Biochemist: The target is a Pseudomonas cobalamin synthesis protein/P47K protein, possibly just one domain of it, and the binder is an antibody Fv.

Target: MGWRWHPSQQFDLQRVLHWLEGMAWRRAKVVIHSEGGWYSGNVLEGAPLAWQISEWRQDSRLELIFSAPHDVDTLQAQMAGCLA

Starting Fv: VH: EVQLVQSGAEVKKPGASVKVSCKASGYTSPYAAFHWVRQAPGQGLEWMGRINHDPSLTNYAQKFQGRVTMTRDTSISTAYMELSRLRSDDTAVYYCARYSLHYWGQGTLVTVSS VL: QSVLTQPPSVSEAPRQRVTISCSGSSSFSENTLLHWYQQLPGKAPKLLIYYNNHRPAGVSDRFSGSKSGTSASLAISGLQSEDEADYYCAAVDKSLNAWVFGGGTKLTVL

Predicted complex (target, then binder):
């Protein structure tokens, strides 16, 4: 599942991290624009949520891979709740 | 909002084992990992490992491999860290932490003395 | 071997500004994110700064973080006696999937 947001939209980074840490995804691939900068991560389940500074500037994007079906509209609403 | 409450202080002899518990409450998820960090008296912080929601994804720091066992009971939102074959240099405060070390328990003093 | 190096101690007068440095070994890159923890005597560590320069809710804006290359700094302005504590930087070593802490810096407010 994947989503994109316009680069002018900023996320509350603490809320994004808390949201992702509380889910059982198999892989999370992200680029997040926040007030303090742009961050990226490509994390498999069981690994620490270790992100890096990103030079990407075109959009914020999230790709989540789950082992079971998830409601796309619910996930989109939850991520939109992390906007600053 | 996330609260982590640990079991009480313990005194152990060398060669024994200790099992410390950490109960999570407040706004928290059964999927979030538990980390364990220790601190010897007058020393710095040392990461010991983490247990994921899937126990097969548990990761231990190499220093503790073979002596540490981390488990959890999701039905009571509790994680456990067991350290075996204790030595005097295992005397430390043991902390649990969650959400990429954003939230910490109060710590559990384990004293190993002969 | 991943190492984060901090000065063992720093001191500064009340109401002044102090910085605490943290430098990473070659296993950390310029893109590695650093975090900072405050530990008051007898207390658990408390997160002050995450992802180089972000403050969690409830952390005073007297605390700020910055990073250049593999070197990071925590700055504390308007020093108060209650700022006397140990301060730790931390990062994740992705190759080991492990958290690494700096050795800690004792701050004294004179």
């Amino acid at each position: 599942m994947g989503w994109r947001w316009h680069p002018s939209q900023q996320f509350d980074l603490q809320r994004v991290l808390h949201w992702l840490e509380g889910m059982a995804w198999r892989r999370a691939k992200v680029v997040i624009h926040s007030e303090g900068g742009w961050y990226s991560g490509n994390v498999l389940e069981g690994a620490p949520l270790a992100w890096q500074i990103s030079e990407w500037r075109q959009d914020s994007r999230l790709e989540l891979i789950f082992s079971a079906p998830h409601d796309v509209d619910t996930l989109q609403a939850q991520m939109a709740g992390c906007l600053a | 909002e996330v609260q982590l409450v640990q079991s009480g202080a313990e005194v152990k002899k060398p060669g024994a084992s200790v099992k410390v518990s950490c109960k999570a409450s407040g706004y928290t998820s059964p999927y979030a990992a538990f980390h364990w960090v220790r601190q010897a008296p007058g020393q710095g912080l040392e990461w010991m490992g983490r247990i994921n929601h899937d126990p097969s994804l548990t990761n231990y720091a190499q220093k503790f491999q073979g002596r540490v066992t981390m488990t959890r009971d999701t039905s009571i939102s509790t994680a456990y860290m067991e350290l075996s074959r204790l030595r005097s240099d295992d005397t430390a405060v043991y902390y649990c932490a969650r959400y990429s070390l954003h939230y910490w328990g109060q710590g559990t003093l384990v004293t190993v003395s002969s | 071997q991943s190492v984060l190096t901090q000065p063992p101690s720093v001191s500064e007068a009340p109401r002044q500004r102090v910085t605490i440095s943290c430098s990473g070994s070659s296993s950390f890159s310029e893109n590695t994110l650093l975090h900072w923890y405050q530990q008051l005597p007898g207390k658990a560590p408390k997160l002050l700064i995450y992802y180089n320069n972000h403050r969690p809710a409830g952390v005073s804006d007297r605390f700020s973080g910055s990073k250049s290359g593999t070197s990071a700094s925590l700055a504390i302005s308007g020093l108060q006696s209650e700022d006397e504590a140990d301060y730790y930087c931390a990062a994740v070593d992705k190759s080991l999937n492990a958290w690494v802490f700096g050795g800690g810096t004792k701050l004294t407010v004179l």

Where is the site?

Structural biologist: It spans a helix bearing Leu13, Gln14, Leu17, His18, Glu21 and Gly22, a strand bearing Tyr39, and loops including Glu45 through Ile53. The structures are predicted, and every change in binding is judged by computation, with nothing measured at the bench. Antibody residues carry VH or VL and are numbered sequentially along each chain; unprefixed residues are the target's.

Biochemist: What does VL Tyr51Lys do in CDR-L2?

Structural biologist: That design underperforms badly in silico. The tyrosine lies against Leu13, Leu17, Tyr39 and Trp51, whereas with lysine the Fv finds no reliable placement. This hydrophobic patch probably needs a broad ring and tolerates a charge poorly.

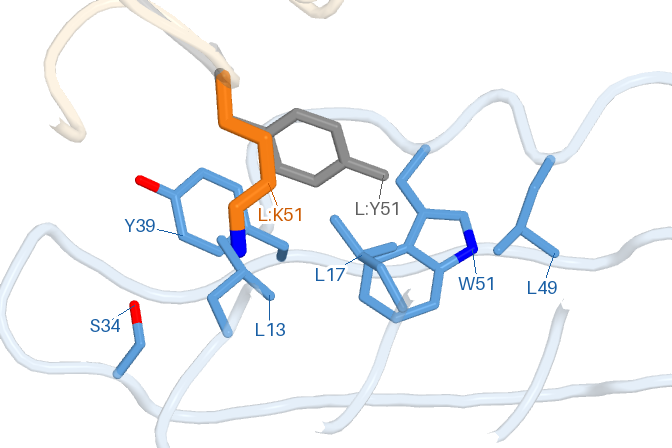
VL Tyr51Lys, overlaid on the parent's pose near Leu13, Leu17, Tyr39 and Trp51, with the old side chain gray, the new one orange and target residues blue. The close-ups each come from a single predicted structure, whose polar contacts are dashed; the text goes by what most predictions agree on, which may be fewer bonds.

Biochemist: And VL Asn53Ile, in the same loop?

Structural biologist: It comes out ahead in the prediction and becomes the parent sequence. Asparagine only grazes Gly36 and Tyr39, while isoleucine settles against Gly36. Glycine leaves its backbone exposed, and a branched nonpolar side chain may cover it better than an amide.

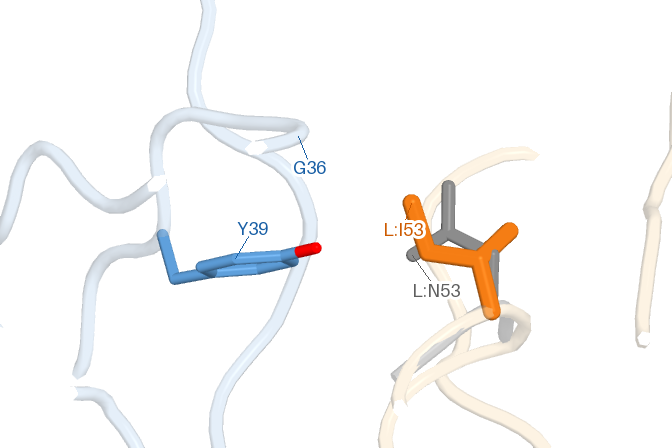
VL Asn53Ile beside Gly36 and Tyr39.

Biochemist: What about VH Ser29Val in CDR-H1 with VH Tyr99Glu in CDR-H3?

Structural biologist: The pair ranks far worse than the parent sequence. Valine still touches Gly22 but lacks serine's hydrogen bond to its backbone. Glutamate keeps tyrosine's contacts with His18 and Glu21 and adds a hydrogen bond to His18, yet brings a negative charge near Glu21. Either the lost bond or repulsion could be responsible.

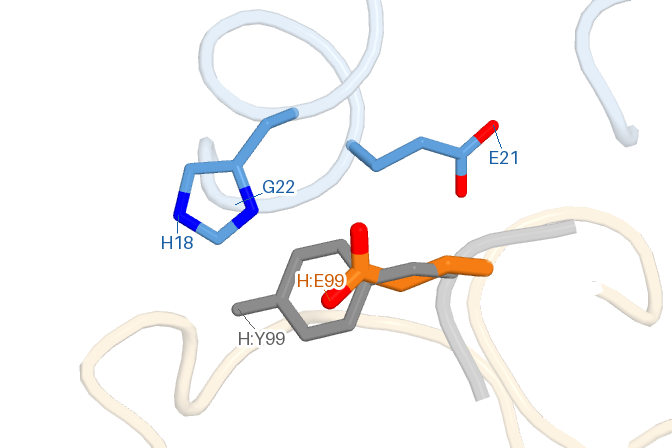
VH Tyr99Glu with His18, Glu21 and Gly22.

Biochemist: How does VH Ser100Lys in CDR-H3 fare alongside VL Tyr50Trp in the framework?

Structural biologist: This design falls far behind in the prediction, and its placement is too uncertain to read contacts from. In the parent, VH Ser100 hydrogen-bonds to Glu21, and VL Tyr50 rests on Leu13, Gln14 and Leu17, bonding to the Gln14 backbone. Both replacements are larger, so crowding is plausible at either position.

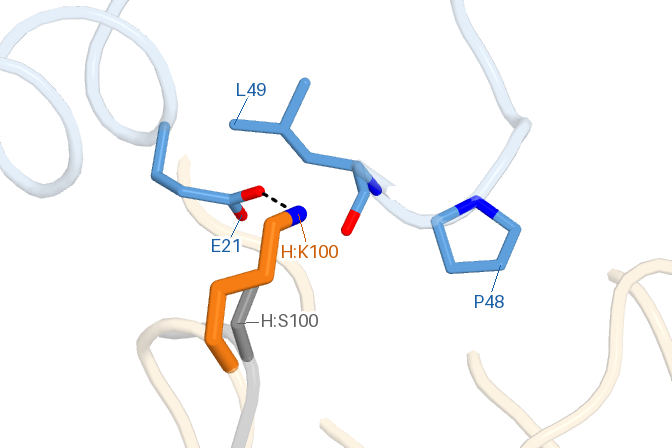
VH Ser100Lys with Glu21, Pro48 and Leu49.

Biochemist: Take VH Tyr27Glu in CDR-H1 with VL Asn52His in CDR-L2.

Structural biologist: They rank about level with the parent sequence, which stays. The tyrosine's contact with His18 goes, as does the asparagine's faint one with Ile53, and neither new residue engages the target consistently. Elsewhere, VL His54 bonds to the Glu35 backbone and VL Lys67 reaches Ile53. The lost contacts may be peripheral, or these gains may offset them.

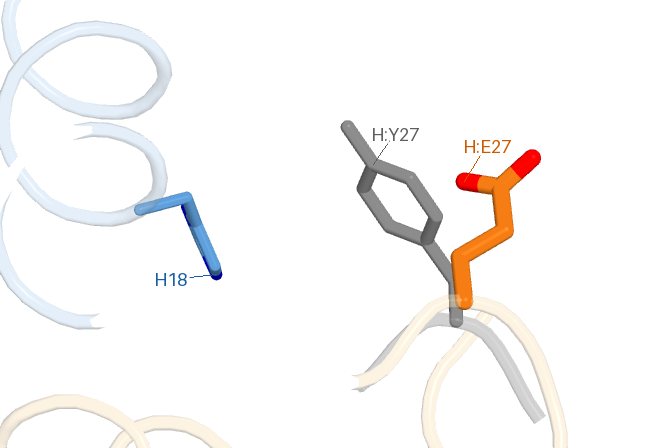
VH Tyr27Glu near His18.

Biochemist: And VH Tyr103Phe with VL Val92Trp, one in each CDR3?

Structural biologist: Together they underperform in silico by a wide margin. Phenylalanine stays against His18, which gains a hydrogen bond from VH His102. But where valine meets Pro48 and Ala50, tryptophan meets only Pro48. VL Asn31 and VL Leu33 also lose hold of Ile53, including the asparagine's backbone hydrogen bond. The bulky indole may push that loop away, though the pairing leaves the cause open.

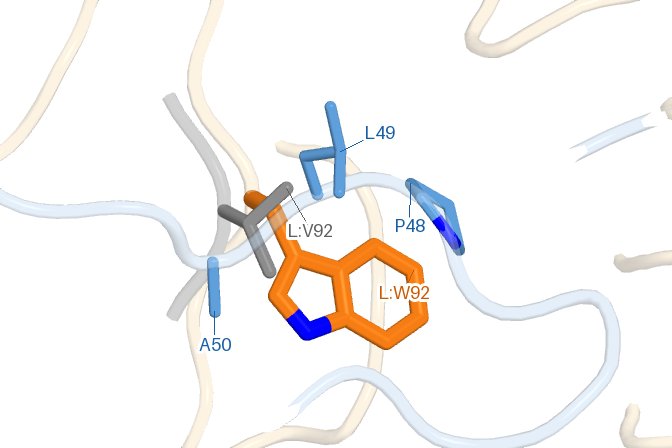
VL Val92Trp beside Pro48, Leu49 and Ala50.

Biochemist: What comes of VH His102Phe in CDR-H3 with VL Asn31Lys in CDR-L1?

Structural biologist: The design outperforms the parent sequence in silico, and both replacements carry forward. Histidine merely brushes Gln14, whereas phenylalanine lies against Gln14 and His18. Lysine preserves the contact and backbone-to-backbone bond with Ile53 and also reaches Gln52, although VL Asn97 loosens from Pro48. Fuller coverage of the helix or the loop could explain the gain, so neither replacement gets sole credit.

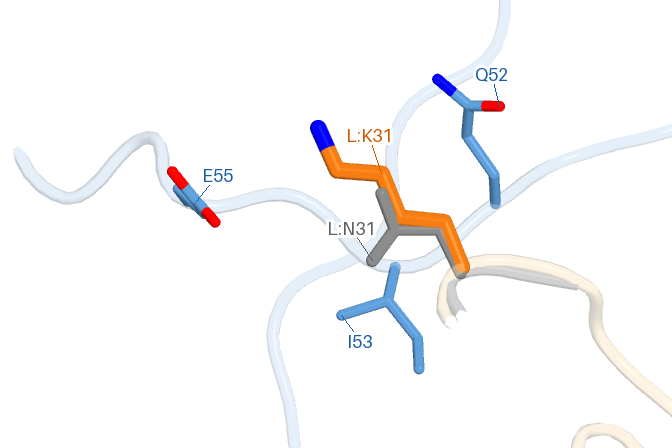
VL Asn31Lys with Gln52, Ile53 and Glu55.

Biochemist: Does VH Asn52Gln in CDR-H2 change anything?

Structural biologist: The ranking hardly moves, so asparagine stays. It skims Gly46, and the longer glutamine skims Gly46 and Ala47. Neither amide makes a firm contact.

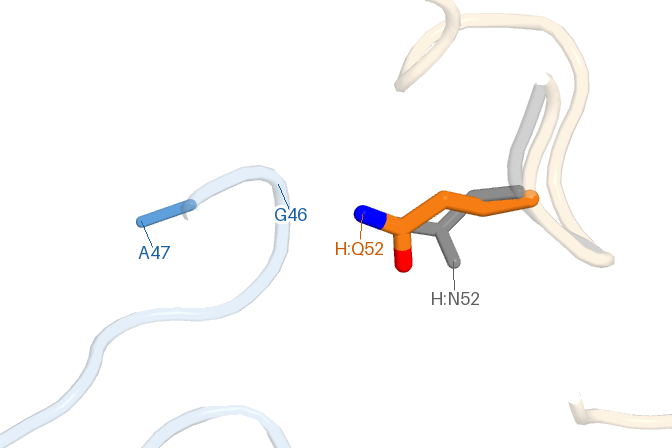
VH Asn52Gln near Gly46 and Ala47.

Biochemist: And the same replacement in CDR-L3, VL Asn97Gln?

Structural biologist: It comes out even in the prediction and is not kept. Glutamine rests on Pro48, where asparagine has only glancing contact with Gly46, Ala47 and Pro48. Firming up this spot apparently adds little.

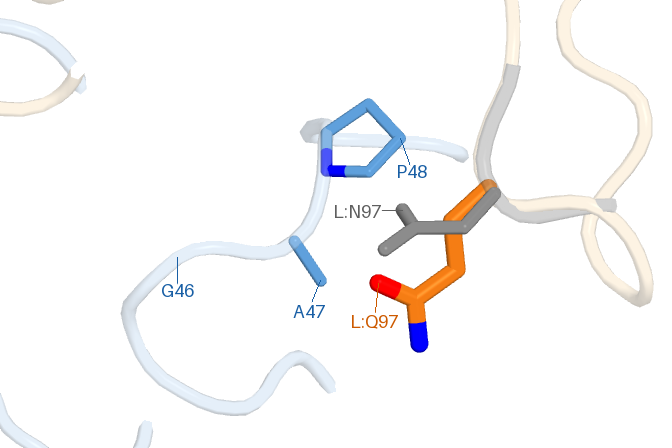
VL Asn97Gln beside Gly46, Ala47 and Pro48.

Biochemist: What about VH Arg50Tyr in CDR-H2?

Structural biologist: It performs much like the parent sequence in silico, so arginine remains. Arginine hydrogen-bonds to the Gly46 backbone; tyrosine bonds to the backbone of Gly46 and Ala47 and lies along both and Pro48. VH His53 also gains a bond to Glu45, and VL Asn97 regains Pro48. The contacts don't explain why this richer interface brings no advantage.

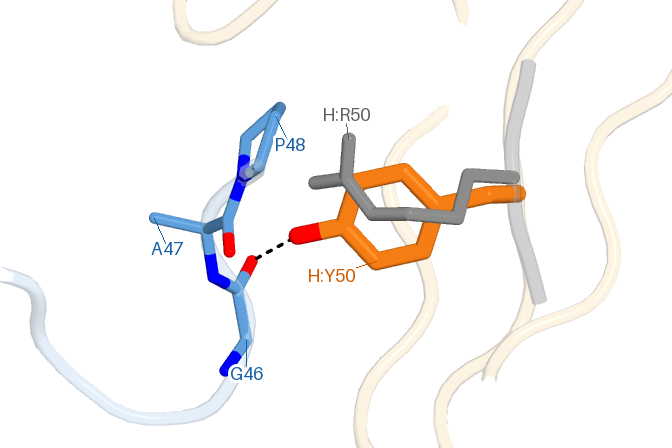
VH Arg50Tyr along Gly46, Ala47 and Pro48.

Biochemist: How does VL Leu33His do in CDR-L1?

Structural biologist: It ranks worse and is dropped. Leucine touches Tyr39, Trp51, Gln52 and Ile53. Histidine gives up Trp51 while bonding to the Ile53 backbone, and VL Lys31 no longer nestles against Ile53. Gains elsewhere, including bonds from VL Tyr51 to the Trp51 backbone and VH His53 to Glu45, don't compensate. Nonpolar contact with Trp51 may matter more.

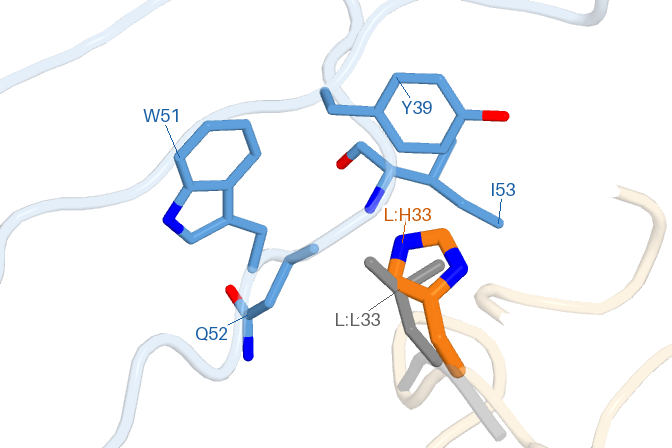
VL Leu33His among Tyr39, Trp51, Gln52 and Ile53.

Biochemist: What does VH Tyr103Phe do alone?

Structural biologist: It ties with the parent sequence, near enough, and tyrosine stays. The ring still meets His18, but the hydrogen bonds to Gln14 and His18 disappear. The hydroxyl seems dispensable, which points to VL Val92Trp as the likelier problem in the earlier pair, although the parent has since changed.

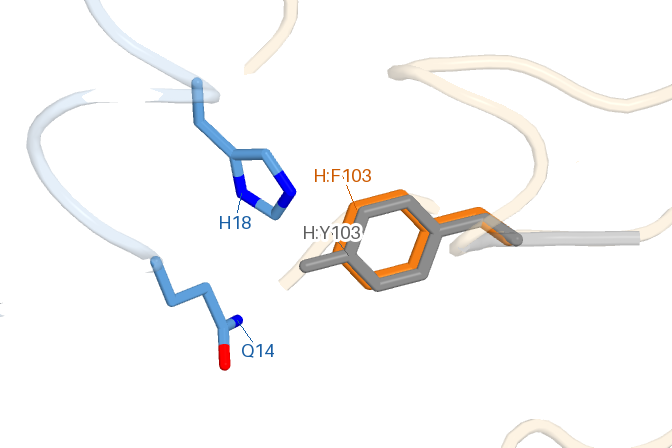
VH Tyr103Phe with Gln14 and His18.

Biochemist: And VL Leu33Pro in CDR-L1?

Structural biologist: Proline comes out ahead in the prediction and joins the parent sequence. It keeps leucine's contacts with Trp51 and Gln52 but releases Tyr39 and Ile53. Meanwhile, VH Phe102 reaches Leu17, and VL Tyr51 bonds to Tyr39 through its own backbone.

As with histidine, VL Tyr51 also bonds to the Trp51 backbone and VL Lys31 eases off Ile53, so those shifts can't explain the opposite outcomes. Proline may succeed by staying nonpolar against Trp51 while letting neighbors settle closer, and perhaps by stiffening the loop.

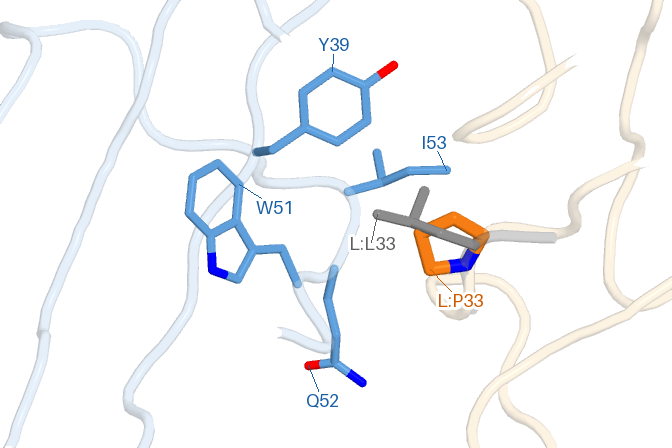
VL Leu33Pro with Tyr39, Trp51, Gln52 and Ile53.

Biochemist: How about VH Tyr31Trp in CDR-H1?

Structural biologist: It ranks neither better nor worse to any clear degree, and tyrosine is retained. Tyrosine covers Gly22, Met23 and Ala24, just where the helix ends, while tryptophan keeps Met23 and Ala24. Either ring seems adequate there.

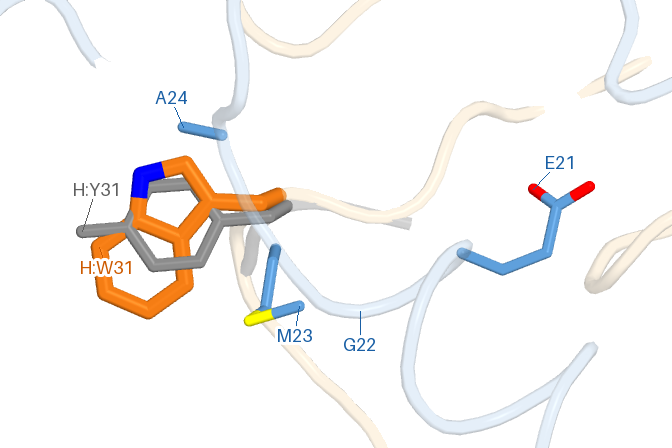
VH Tyr31Trp near Glu21, Gly22, Met23 and Ala24.

Biochemist: What happens with VL Tyr50Asp in the framework?

Structural biologist: It underperforms heavily in silico and is set aside. Tyrosine spans Leu13, Gln14 and Leu17, whereas aspartate scarcely reaches Leu17. VL Pro33 picks up Tyr39, but VH Phe102 loses Leu17, VL His54 loses Leu13, and VH Tyr103 loses its bond to His18. A short, charged side chain probably leaves the leucines poorly covered and unsettles neighboring contacts.

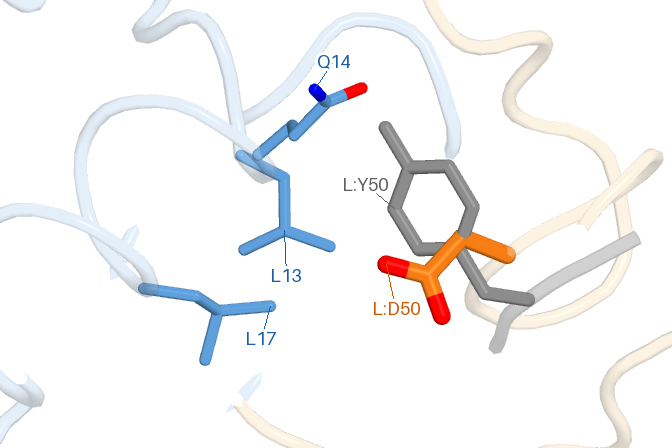
VL Tyr50Asp facing Leu13, Gln14 and Leu17.

Biochemist: Which design is best overall?

Structural biologist: The one combining VH His102Phe with VL Asn31Lys, VL Leu33Pro and VL Asn53Ile. It ranks far better than the starting Fv, and its interface is predicted with confidence.

Final Fv: VH: EVQLVQSGAEVKKPGASVKVSCKASGYTSPYAAFHWVRQAPGQGLEWMGRINHDPSLTNYAQKFQGRVTMTRDTSISTAYMELSRLRSDDTAVYYCARYSLFYWGQGTLVTVSS VL: QSVLTQPPSVSEAPRQRVTISCSGSSSFSEKTPLHWYQQLPGKAPKLLIYYNIHRPAGVSDRFSGSKSGTSASLAISGLQSEDEADYYCAAVDKSLNAWVFGGGTKLTVL

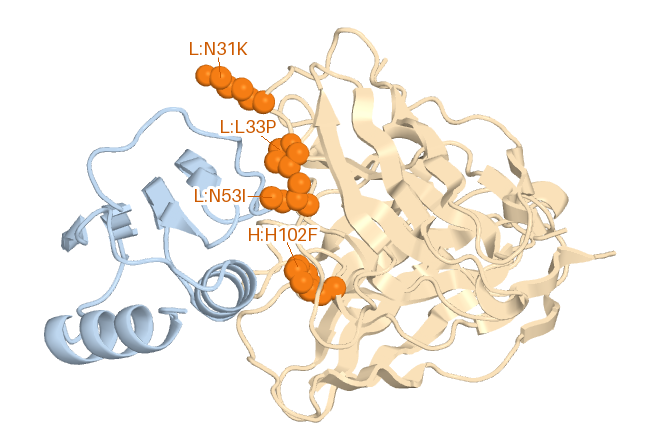
The whole final complex, with the target pale blue, the Fv pale orange and side chains that differ from the start as orange spheres.

Biochemist: So what does this target want from a binder?

Structural biologist: The predictions favor aromatic cover over Leu13, Leu17, Tyr39 and Trp51, supplied by VL Tyr50 and VL Tyr51. Around that core, they favor nonpolar side chains: isoleucine at VL 53 against Gly36, and compact proline at VL 33 against Trp51. Phenylalanine at VH 102 along the helix and lysine at VL 31 by Gln52 are supported only as a pair.

Paired designs also suggest keeping the small hydrogen-bonding serines at VH 29 and VH 100, the ring at VH 99 and the modest valine at VL 92. VH 31 and VH 103 accept another aromatic, while extra contact with Gly46 through Pro48 brings no predicted gain. Avoid charges in place of the core tyrosines and histidine at VL 33, be wary of added bulk at VH 100, VL 50 and VL 92, and don't assume that an extra hydrogen bond means stronger predicted binding.